User: The target is a GUN4 domain-containing protein from Leptolyngbyales: MSQQLPDEHYQTLSNYLESNQWKEADQATTLLMQQSSTDLLILDELWTRFSAGRFGFSIQSQIWQEVGCAIAAPPHYNYSSSWESGDSDFEQEKIDKFAQRVGWINNRSQWVGYEDLNFSLNAPYGHLPIGHGRSMGSLIRRFSYIVAAKNV

The starting nanobody, numbered sequentially like the target, is: QVQLQESGGGLVMTGGSLRLSCAVSGRTDSIDAVAWFRQAPGKEREFVSGMELSVDDTYSADSVKDRFTISRDKTKNTVYLQMNSLKPEDTAVYYCAAIVQRWFFDVSRPSDYDYWGQGTQVTVSS

A model of the two together, with the target as the first chain:
Amino acid sequence: MSQQLPDEHYQTLSNYLESNQWKEADQATTLLMQQSSTDLLILDELWTRFSAGRFGFSIQSQIWQEVGCAIAAPPHYNYSSSWESGDSDFEQEKIDKFAQRVGWINNRSQWVGYEDLNFSLNAPYGHLPIGHGRSMGSLIRRFSYIVAAKNV
Amino acid sequence: QVQLQESGGGLVMTGGSLRLSCAVSGRTDSIDAVAWFRQAPGKEREFVSGMELSVDDTYSADSVKDRFTISRDKTKNTVYLQMNSLKPEDTAVYYCAAIVQRWFFDVSRPSDYDYWGQGTQVTVSS
């Protein structure tokens, strides 16, 4: 039993990132996130390294915090908090600001379809990855894990 | 199109249990989340418990999180709400709802839900 994750687990993603295949890299990231053996910190390191700090969960988590979105408990936290209607509206305003900053909402306040995302280094900071899990709870869990692990 | 059919409601004594079922049919491969909402007479509809299907994450209102459990049976395309330790304040019509093909959503927000069932009555007596 090795204490180190083999490079093979992340090799397909690394290859796509190295060759600037950003859409394929995002799709590979989505598949990896469905596997319990995947370490989100390794995904973030790969995305930040190959994008020269343009993309990655850590970049997204910084923007998430800057716009005031909630950061929940550490990664082992089973998110089951209630969202009352009023609280949901408040969080939606902040989510919209986050989405505008990362380019998931365009200048006409419309969510950009996946196929219309900017899969290039000309995209806003934090534009990629999209990854697996698109609910507010999934994003909170993801970013709280990154923040806690990196002491950011 | 997605259709939702609730069942399992009824009358139960305080402290009792019920299991609600939400049978899902139609284009089920596009469903991102399924949740239960409830509405008592004269009150706003409120979130009870929901599931983001792609990641199997569950969410529950604080008032029910230690008593209600949402689950699903993929082979039957059915989502369940197990309600334990029922209280009179749980009396309401319970609705199943689904989010379909959303880029981004909040499991607890009713306006994000595209399809709604007809509701099933749960009455908890003293």
């Amino acid at each position: 039993m090795s204490q180190q994750l083999p490079d093979e687990h992340y090799q397909t993603l690394s290859n796509y990132l190295e060759s600037n295949q950003w859409k394929e890299a995002d799709q590979a990231t989505t598949l990896l996130m469905q596997q319990s053996s995947t370490d989100l910190l390794i995904l973030d390191e790969l995305w930040t390294r190959f994008s020269a700090g343009r993309f990655g969960f850590s970049i997204q988590s910084q923007i998430w915090q800057e716009v005031g979105c909630a950061i929940a408990a550490p990664p082992h936290y089973n998110y089951s908090s209630s969202w009352e209607s009023g609280d949901s509206d408040f969080e939606q305003e902040k989510i919209d600001k986050f989405a505008q900053r990362v380019g998931w909402i365009n200048n006409r306040s419309q969510w950009v379809g996946y196929e219309d995302l900017n899969f290039s280094l000309n995209a806003p900071y934090g534009h990629l990855p999209i990854g697996h899990g698109r609910s507010m709870g999934s994003l909170i869990r993801r970013f709280s894990y990154i923040v806690a692990a990196k002491n950011v | 199109q997605v259709q939702l059919q609730e069942s399992g409601g009824g009358l139960v004594m305080t402290g009792g249990s019920l299991r609600l079922s939400c049978a899902v049919s139609g284009r089920t491969d596009s469903i991102d989340a399924v949740a239960w909402f409830r509405q008592a007479p004269g009150k706003e509809r409120e979130f009870v418990s929901g599931m983001e299907l792609s990641v199997d994450d569950t969410y529950s209102a604080d008032s029910v999180k230690d008593r209600f459990t949402i689950s699903r049976d993929k082979t039957k395309n059915t989502v369940y709400l197990q309600m334990n330790s029922l209280k009179p304040e749980d009396t309401a019509v319970y609705y199943c709802a689904a989010i379909v093909q959303r880029w981004f959503f909040d499991v607890s927000r009713p306006s994000d839900y595209d399809y709604w069932g007809q509701g099933t009555q749960v009455t908890v007596s003293s």

All structures and binding effects here are computed predictions, not laboratory measurements.

In the binder's CDR3, R109 rests against target S88 and Q92 and hydrogen-bonds to Q92. Does R109L favour binding or disfavour it?

Model: Disfavours it, by prediction. The variant cannot be placed reliably on the target, so its contacts are unknown. Leucine's side chain cannot hydrogen-bond, which may make it a poor partner for these polar residues. R109 stays.

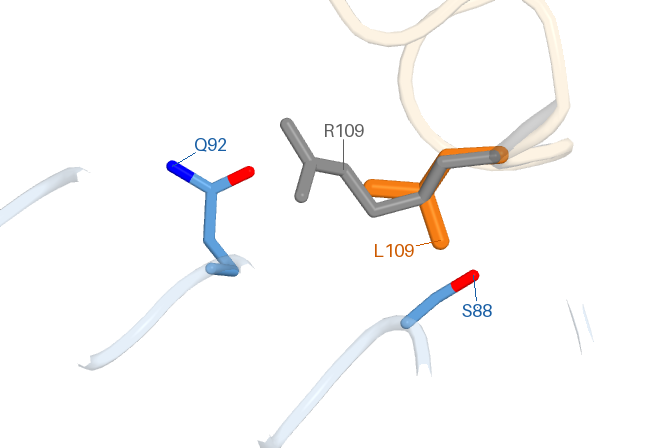
R109L beside target S88 and Q92, with the old side chain gray, the new one orange and target residues blue. These views use one predicted model apiece and draw its polar contacts as dashes; some don't hold up in repeat predictions, and the text doesn't count them.

User: Binder I31, in CDR1, has no lasting contact with the target. Is binding worse or better with I31V?

Model: Neither; predicted binding is about unchanged. Valine makes no lasting contact either, so trimming a methyl group probably matters little, although a few contacts shift elsewhere. The starting sequence remains the working design.

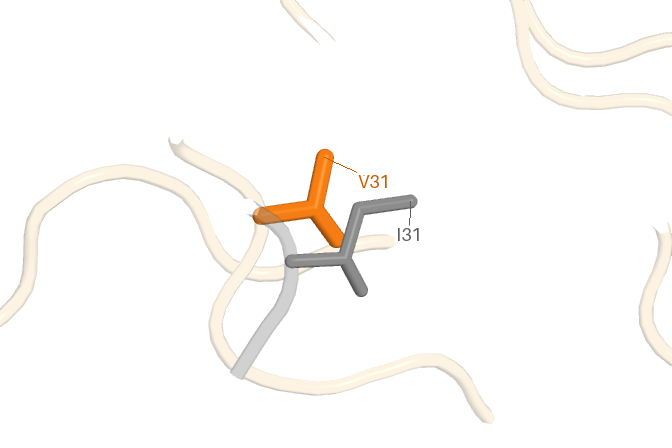
I31V, with no target residue near enough to be drawn.

User: Binder D57, in CDR2, forms a salt bridge with target R141. Can you tell me whether D57E improves or worsens binding?

Model: Neither; it looks neutral in the model. Glutamate keeps the salt bridge and lies against R141, suggesting that either acid can reach this partner. D57 stays.

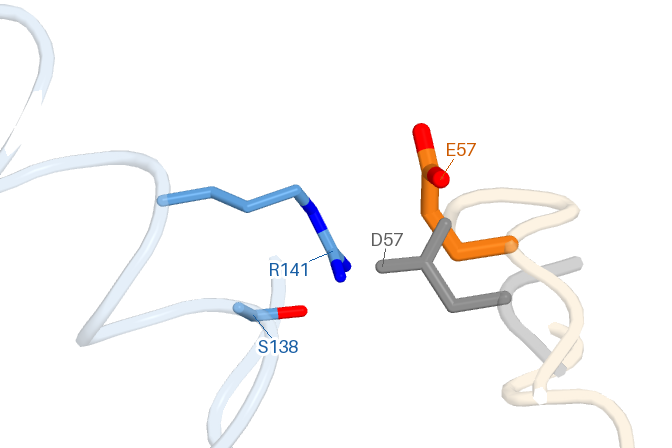
D57E with target S138 and R141.

User: The next variant combines D56N, Y59P and W103I. In CDR2, D56 has no stable contact, while Y59 touches target Y79 and G137 and hydrogen-bonds to S135 and the S138 backbone. In CDR3, W103 lies against target W104, W111, L117 and I130 and hydrogen-bonds to the V112 backbone. Would dropping this variant mean missing a better binder?

Model: Yes, keep it; predicted binding is far better. The binder shifts its pose. Its N56 still has no stable contact, P59 meets target Y77, and I103 sits against target W104, Y114, L117 and I130. Binder F105 also gains a backbone hydrogen bond with target R134. The smaller isoleucine may let CDR3 settle better into this hydrophobic patch, but no single change can be credited. All three enter the working design.

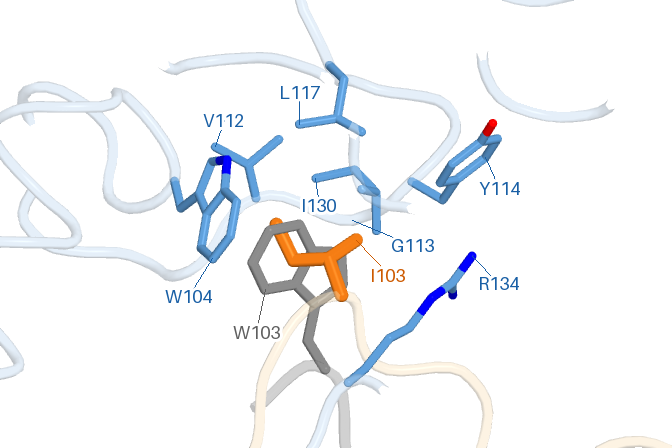
W103I among target W104, V112, Y114, L117, I130 and R134.

User: Binder F104, in CDR3, nestles among target I95, W104, W111, M136 and L139. Is binding preserved in the F104P variant?

Model: No, it's predicted to be greatly reduced, and no reliable pose emerges. Proline removes the aromatic ring from a hydrophobic pocket and constrains the backbone, and either could hurt. F104 stays.

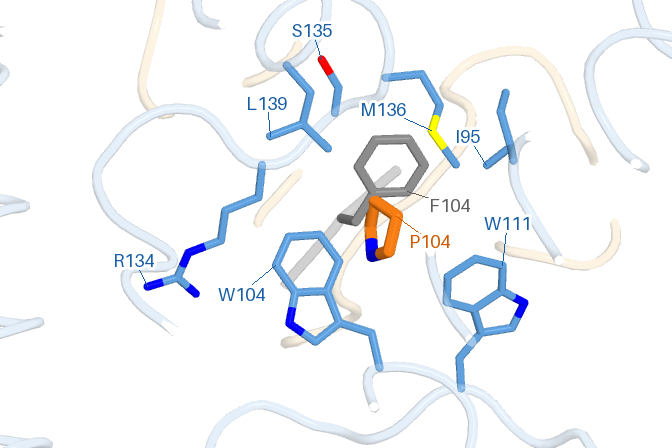
F104P with target I95, W104, W111, M136 and L139.

User: Now take D57N, F104L and D106N together. Binder D57 pairs with target R141, binder F104 fills that pocket, and D106 in CDR3 touches target M136. Does the combination favour binding or disfavour it?

Model: Disfavours it, in the model. The pose moves, and binder N57 hydrogen-bonds to target S135 in place of the salt bridge. Binder L104 remains in the pocket but loses target M136, which binder N106 still touches. The backbone bond from binder R102 to target R134 also goes. Lost charge pairing and a less well-filled pocket are both plausible causes. None of these changes is kept.

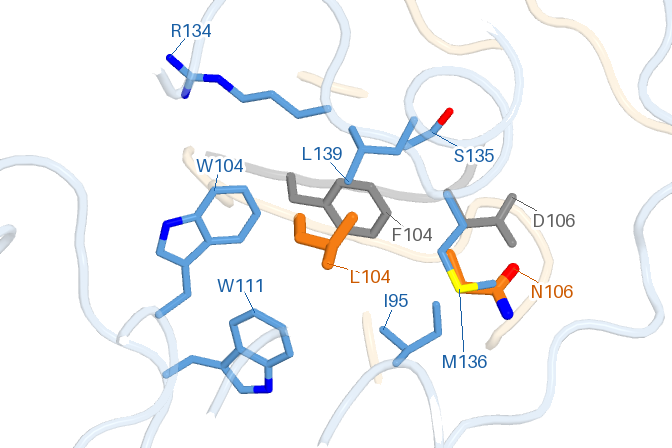
F104L and D106N near target I95, W104, W111, M136 and L139.

User: Returning to binder F104 and its hydrophobic pocket, is binding worse or better with F104S?

Model: Far worse, by prediction, with no dependable placement on the target. Serine lacks proline's backbone constraint yet also does badly, so the likely common cause is the loss of a large nonpolar side chain. That fits leucine still occupying the pocket. The working design keeps F104.

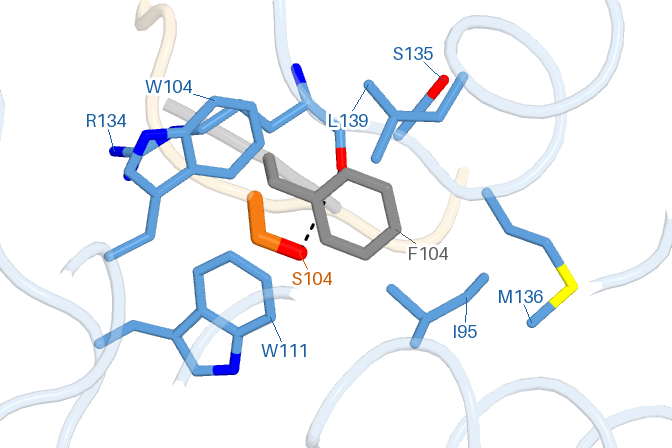
F104S with target I95, W104, W111, M136 and L139.

User: In CDR3, R102 makes a backbone hydrogen bond to target R134, R109 bonds to target Q92, and P110 has no persistent contact. Can you tell me whether R102Y, R109S and P110L together improve or worsen binding?

Model: They worsen predicted binding sharply. Binder Y102 keeps the backbone bond, but S109 and L110 find no steady partner, and binder E52 loses some contact with target S135. Losing the Q92 bond would fit the R109L result, though replacing proline may also loosen the loop. The effects cannot be separated, and the variant is set aside.

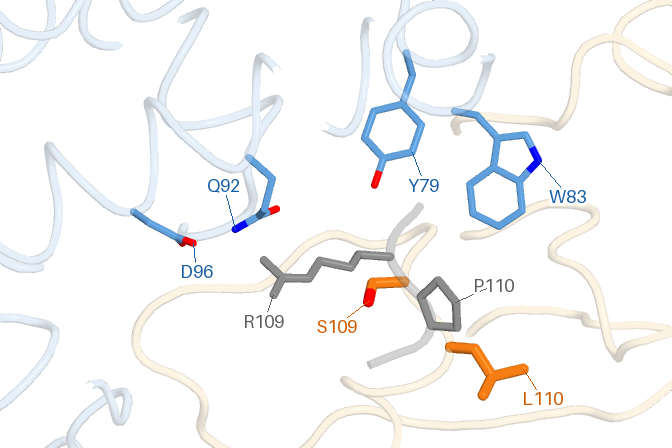
R109S and P110L with target Y79, W83, Q92 and D96.

User: Binder S54, in CDR2, only grazes target H132 and G133. Would dropping S54G from the panel mean missing a better binder?

Model: Yes, keep it; it is predicted to bind better. G54 makes a backbone hydrogen bond to target H132. With no side chain and more backbone freedom, glycine probably lets the loop approach more closely. S54G joins the working design.

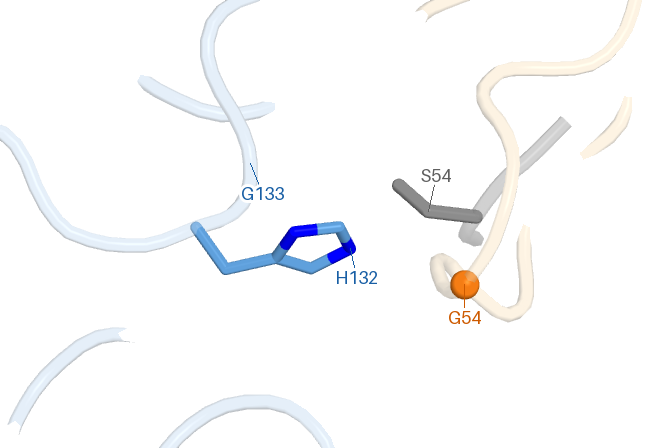
S54G beside target H132 and G133.

User: Next come I103L, F105L and P110G. Binder I103 contacts target W104, W111, Y114, L117 and I130. Binder F105 lies on target R134 and S135, with backbone bonds to R134 and M136, and binder P110 now touches target W83. Is binding preserved in this variant?

Model: No, computed binding falls steeply. In a shifted pose, binder L103 moves to target I95, W104, W111 and L139, the pocket that holds F104 in the working design. Binder L105 touches target I95 and M136 without the backbone bonds, and G110 has no stable contact. CDR3 seems to slip out of register, though which change causes that is unclear. None is carried forward.

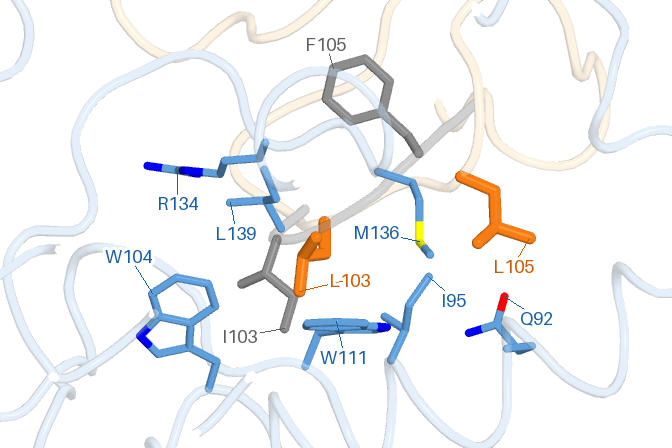
I103L and F105L near target I95, W104, W111, R134 and M136, with the old binder laid onto the new pose.

User: Binder E52, in CDR2, hydrogen-bonds to target S135 and S138 and to the backbone of R134 and S135. Binder G54 and R102 make backbone bonds to target H132 and R134, respectively. Does combining E52Y, G54L and R102S favour binding or disfavour it?

Model: Strongly disfavours it, by prediction, leaving no trustworthy pose. Tyrosine is unlikely to reproduce the carboxylate's hydrogen bonds, and leucine may crowd the loop, but there are no contacts to confirm either idea. The working design stands.

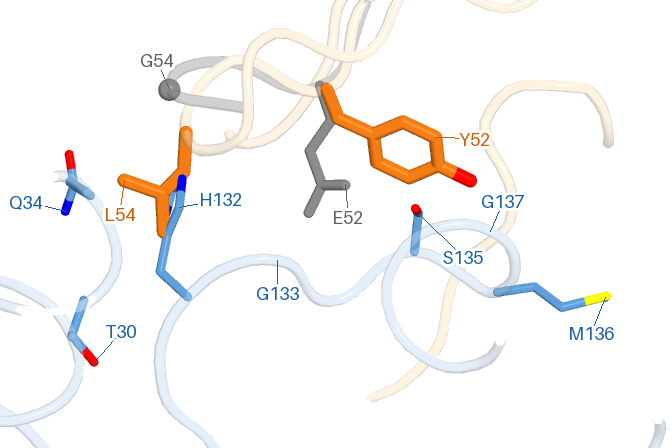
E52Y and G54L near target Q34, H132, G133 and S135, with the variant laid onto the earlier design's pose.

User: Binder D32, in CDR1, just brushes target R134, while binder E52 and F105 hydrogen-bond along the target stretch from R134 to S138. Is binding worse or better with D32N, E52M and F105N?

Model: Much worse, the model suggests, and it finds no convincing arrangement for the complex. Methionine cannot replace glutamate's polar network, and asparagine lacks phenylalanine's broad packing surface. Either might explain the decline, but neither is isolated here. All three changes are left out.

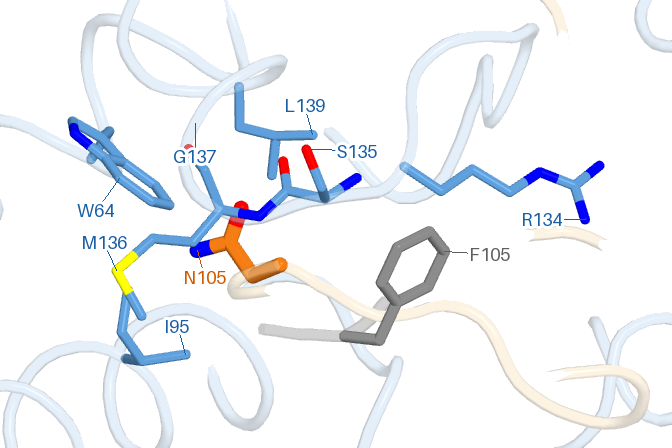
F105N near target R134, S135 and M136, with the variant laid onto the earlier design's pose.

User: Binder V55, in CDR2, makes only glancing contact with target H132, G133, S138 and R141. Can you tell me whether V55I improves or worsens binding?

Model: Neither; the prediction looks neutral. Isoleucine rests on target G133, but this small contact apparently adds little. V55 stays.

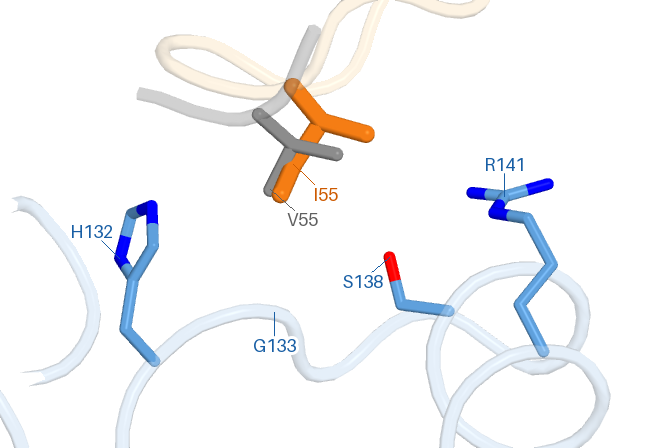
V55I with target H132, G133, S138 and R141.

User: Binder G54 has its backbone bond to target H132. If I drop G54L, this time as a single change, would I miss a better binder?

Model: No, drop it; predicted binding declines greatly. Leucine touches target Q34 and H132, but the backbone bond disappears. With glycine favoured over both serine and leucine, close approach seems to matter more here than added packing. This change could also account for much of the loss when it accompanies E52Y and R102S.

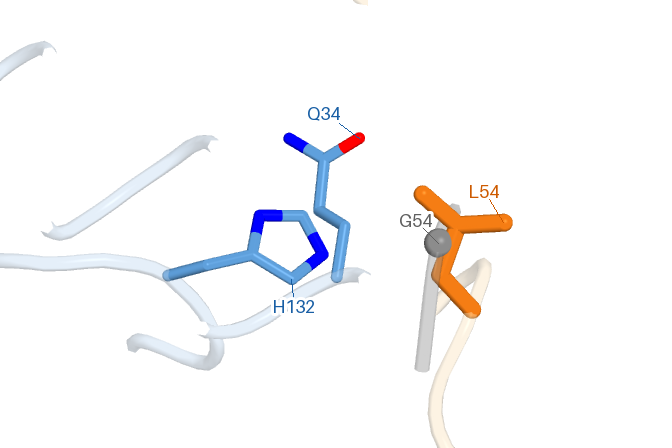
G54L beside target Q34 and H132.

User: Binder I103 sits against target W104, W111, Y114, L117 and I130. Is binding preserved in the I103D variant?

Model: No, it's greatly reduced in the model. Aspartate leaves the hydrophobic patch and forms a salt bridge and a backbone hydrogen bond with target R134, while binder E52 loses its bonds to the target backbone. The new charge pair probably cannot make up for these losses. I103 stays.

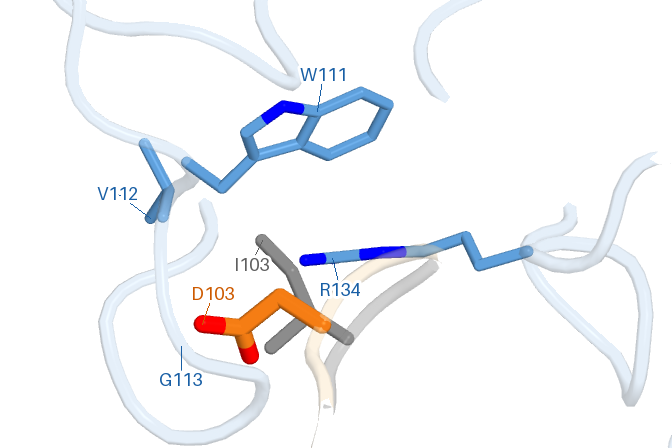
I103D near target W111, V112, G113 and R134, with the old binder laid onto the new pose.

User: Binder D106 leans on target M136. Does D106F favour binding or disfavour it?

Model: Favours it, by prediction. Phenylalanine keeps the contact with target M136 and adds W83 and I95. An aromatic ring probably suits these nonpolar neighbours better than a carboxylate, which is costly to shield from water. D106F enters the working design.

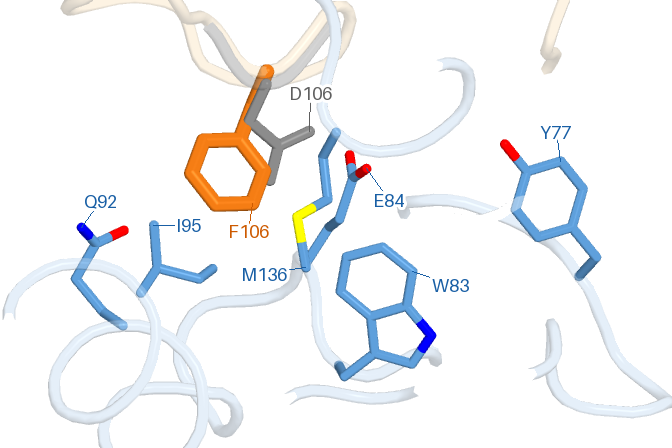
D106F with target W83, I95 and M136.

User: Which design comes out best overall?

Model: The one carrying S54G, D56N, Y59P, W103I and D106F. It has a confidently modelled interface and is predicted to bind far better than the start. Its sequence is: QVQLQESGGGLVMTGGSLRLSCAVSGRTDSIDAVAWFRQAPGKEREFVSGMELGVNDTPSADSVKDRFTISRDKTKNTVYLQMNSLKPEDTAVYYCAAIVQRIFFFVSRPSDYDYWGQGTQVTVSS

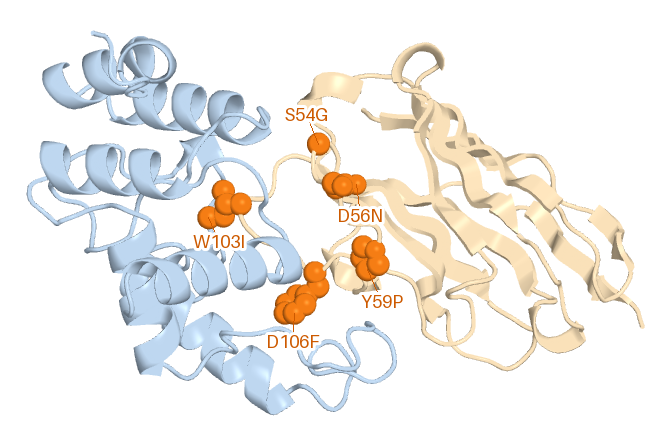
The whole final complex, with the target pale blue, the binder pale orange and side chains that differ from the start as orange spheres.

User: What does this target want from a binder?

Model: The predictions favour a hydrophobic run in CDR3: I103 against target Y114, L117 and I130, F104 in the pocket lined by target I95, W111, M136 and L139, and F106 reaching target W83. Between them, binder F105 makes backbone bonds with target R134 and M136.

Around that core, they favour glycine at binder position 54, close to target H132. They also support keeping binder E52 for target S135 and S138, an acid at binder position 57 for target R141, and binder R109 for target Q92, although the evidence for E52 and for needing that acid comes from combined changes.

The changes to avoid, by prediction, are aspartate at binder position 103, serine or proline at 104, bulk at 54 and leucine at 109.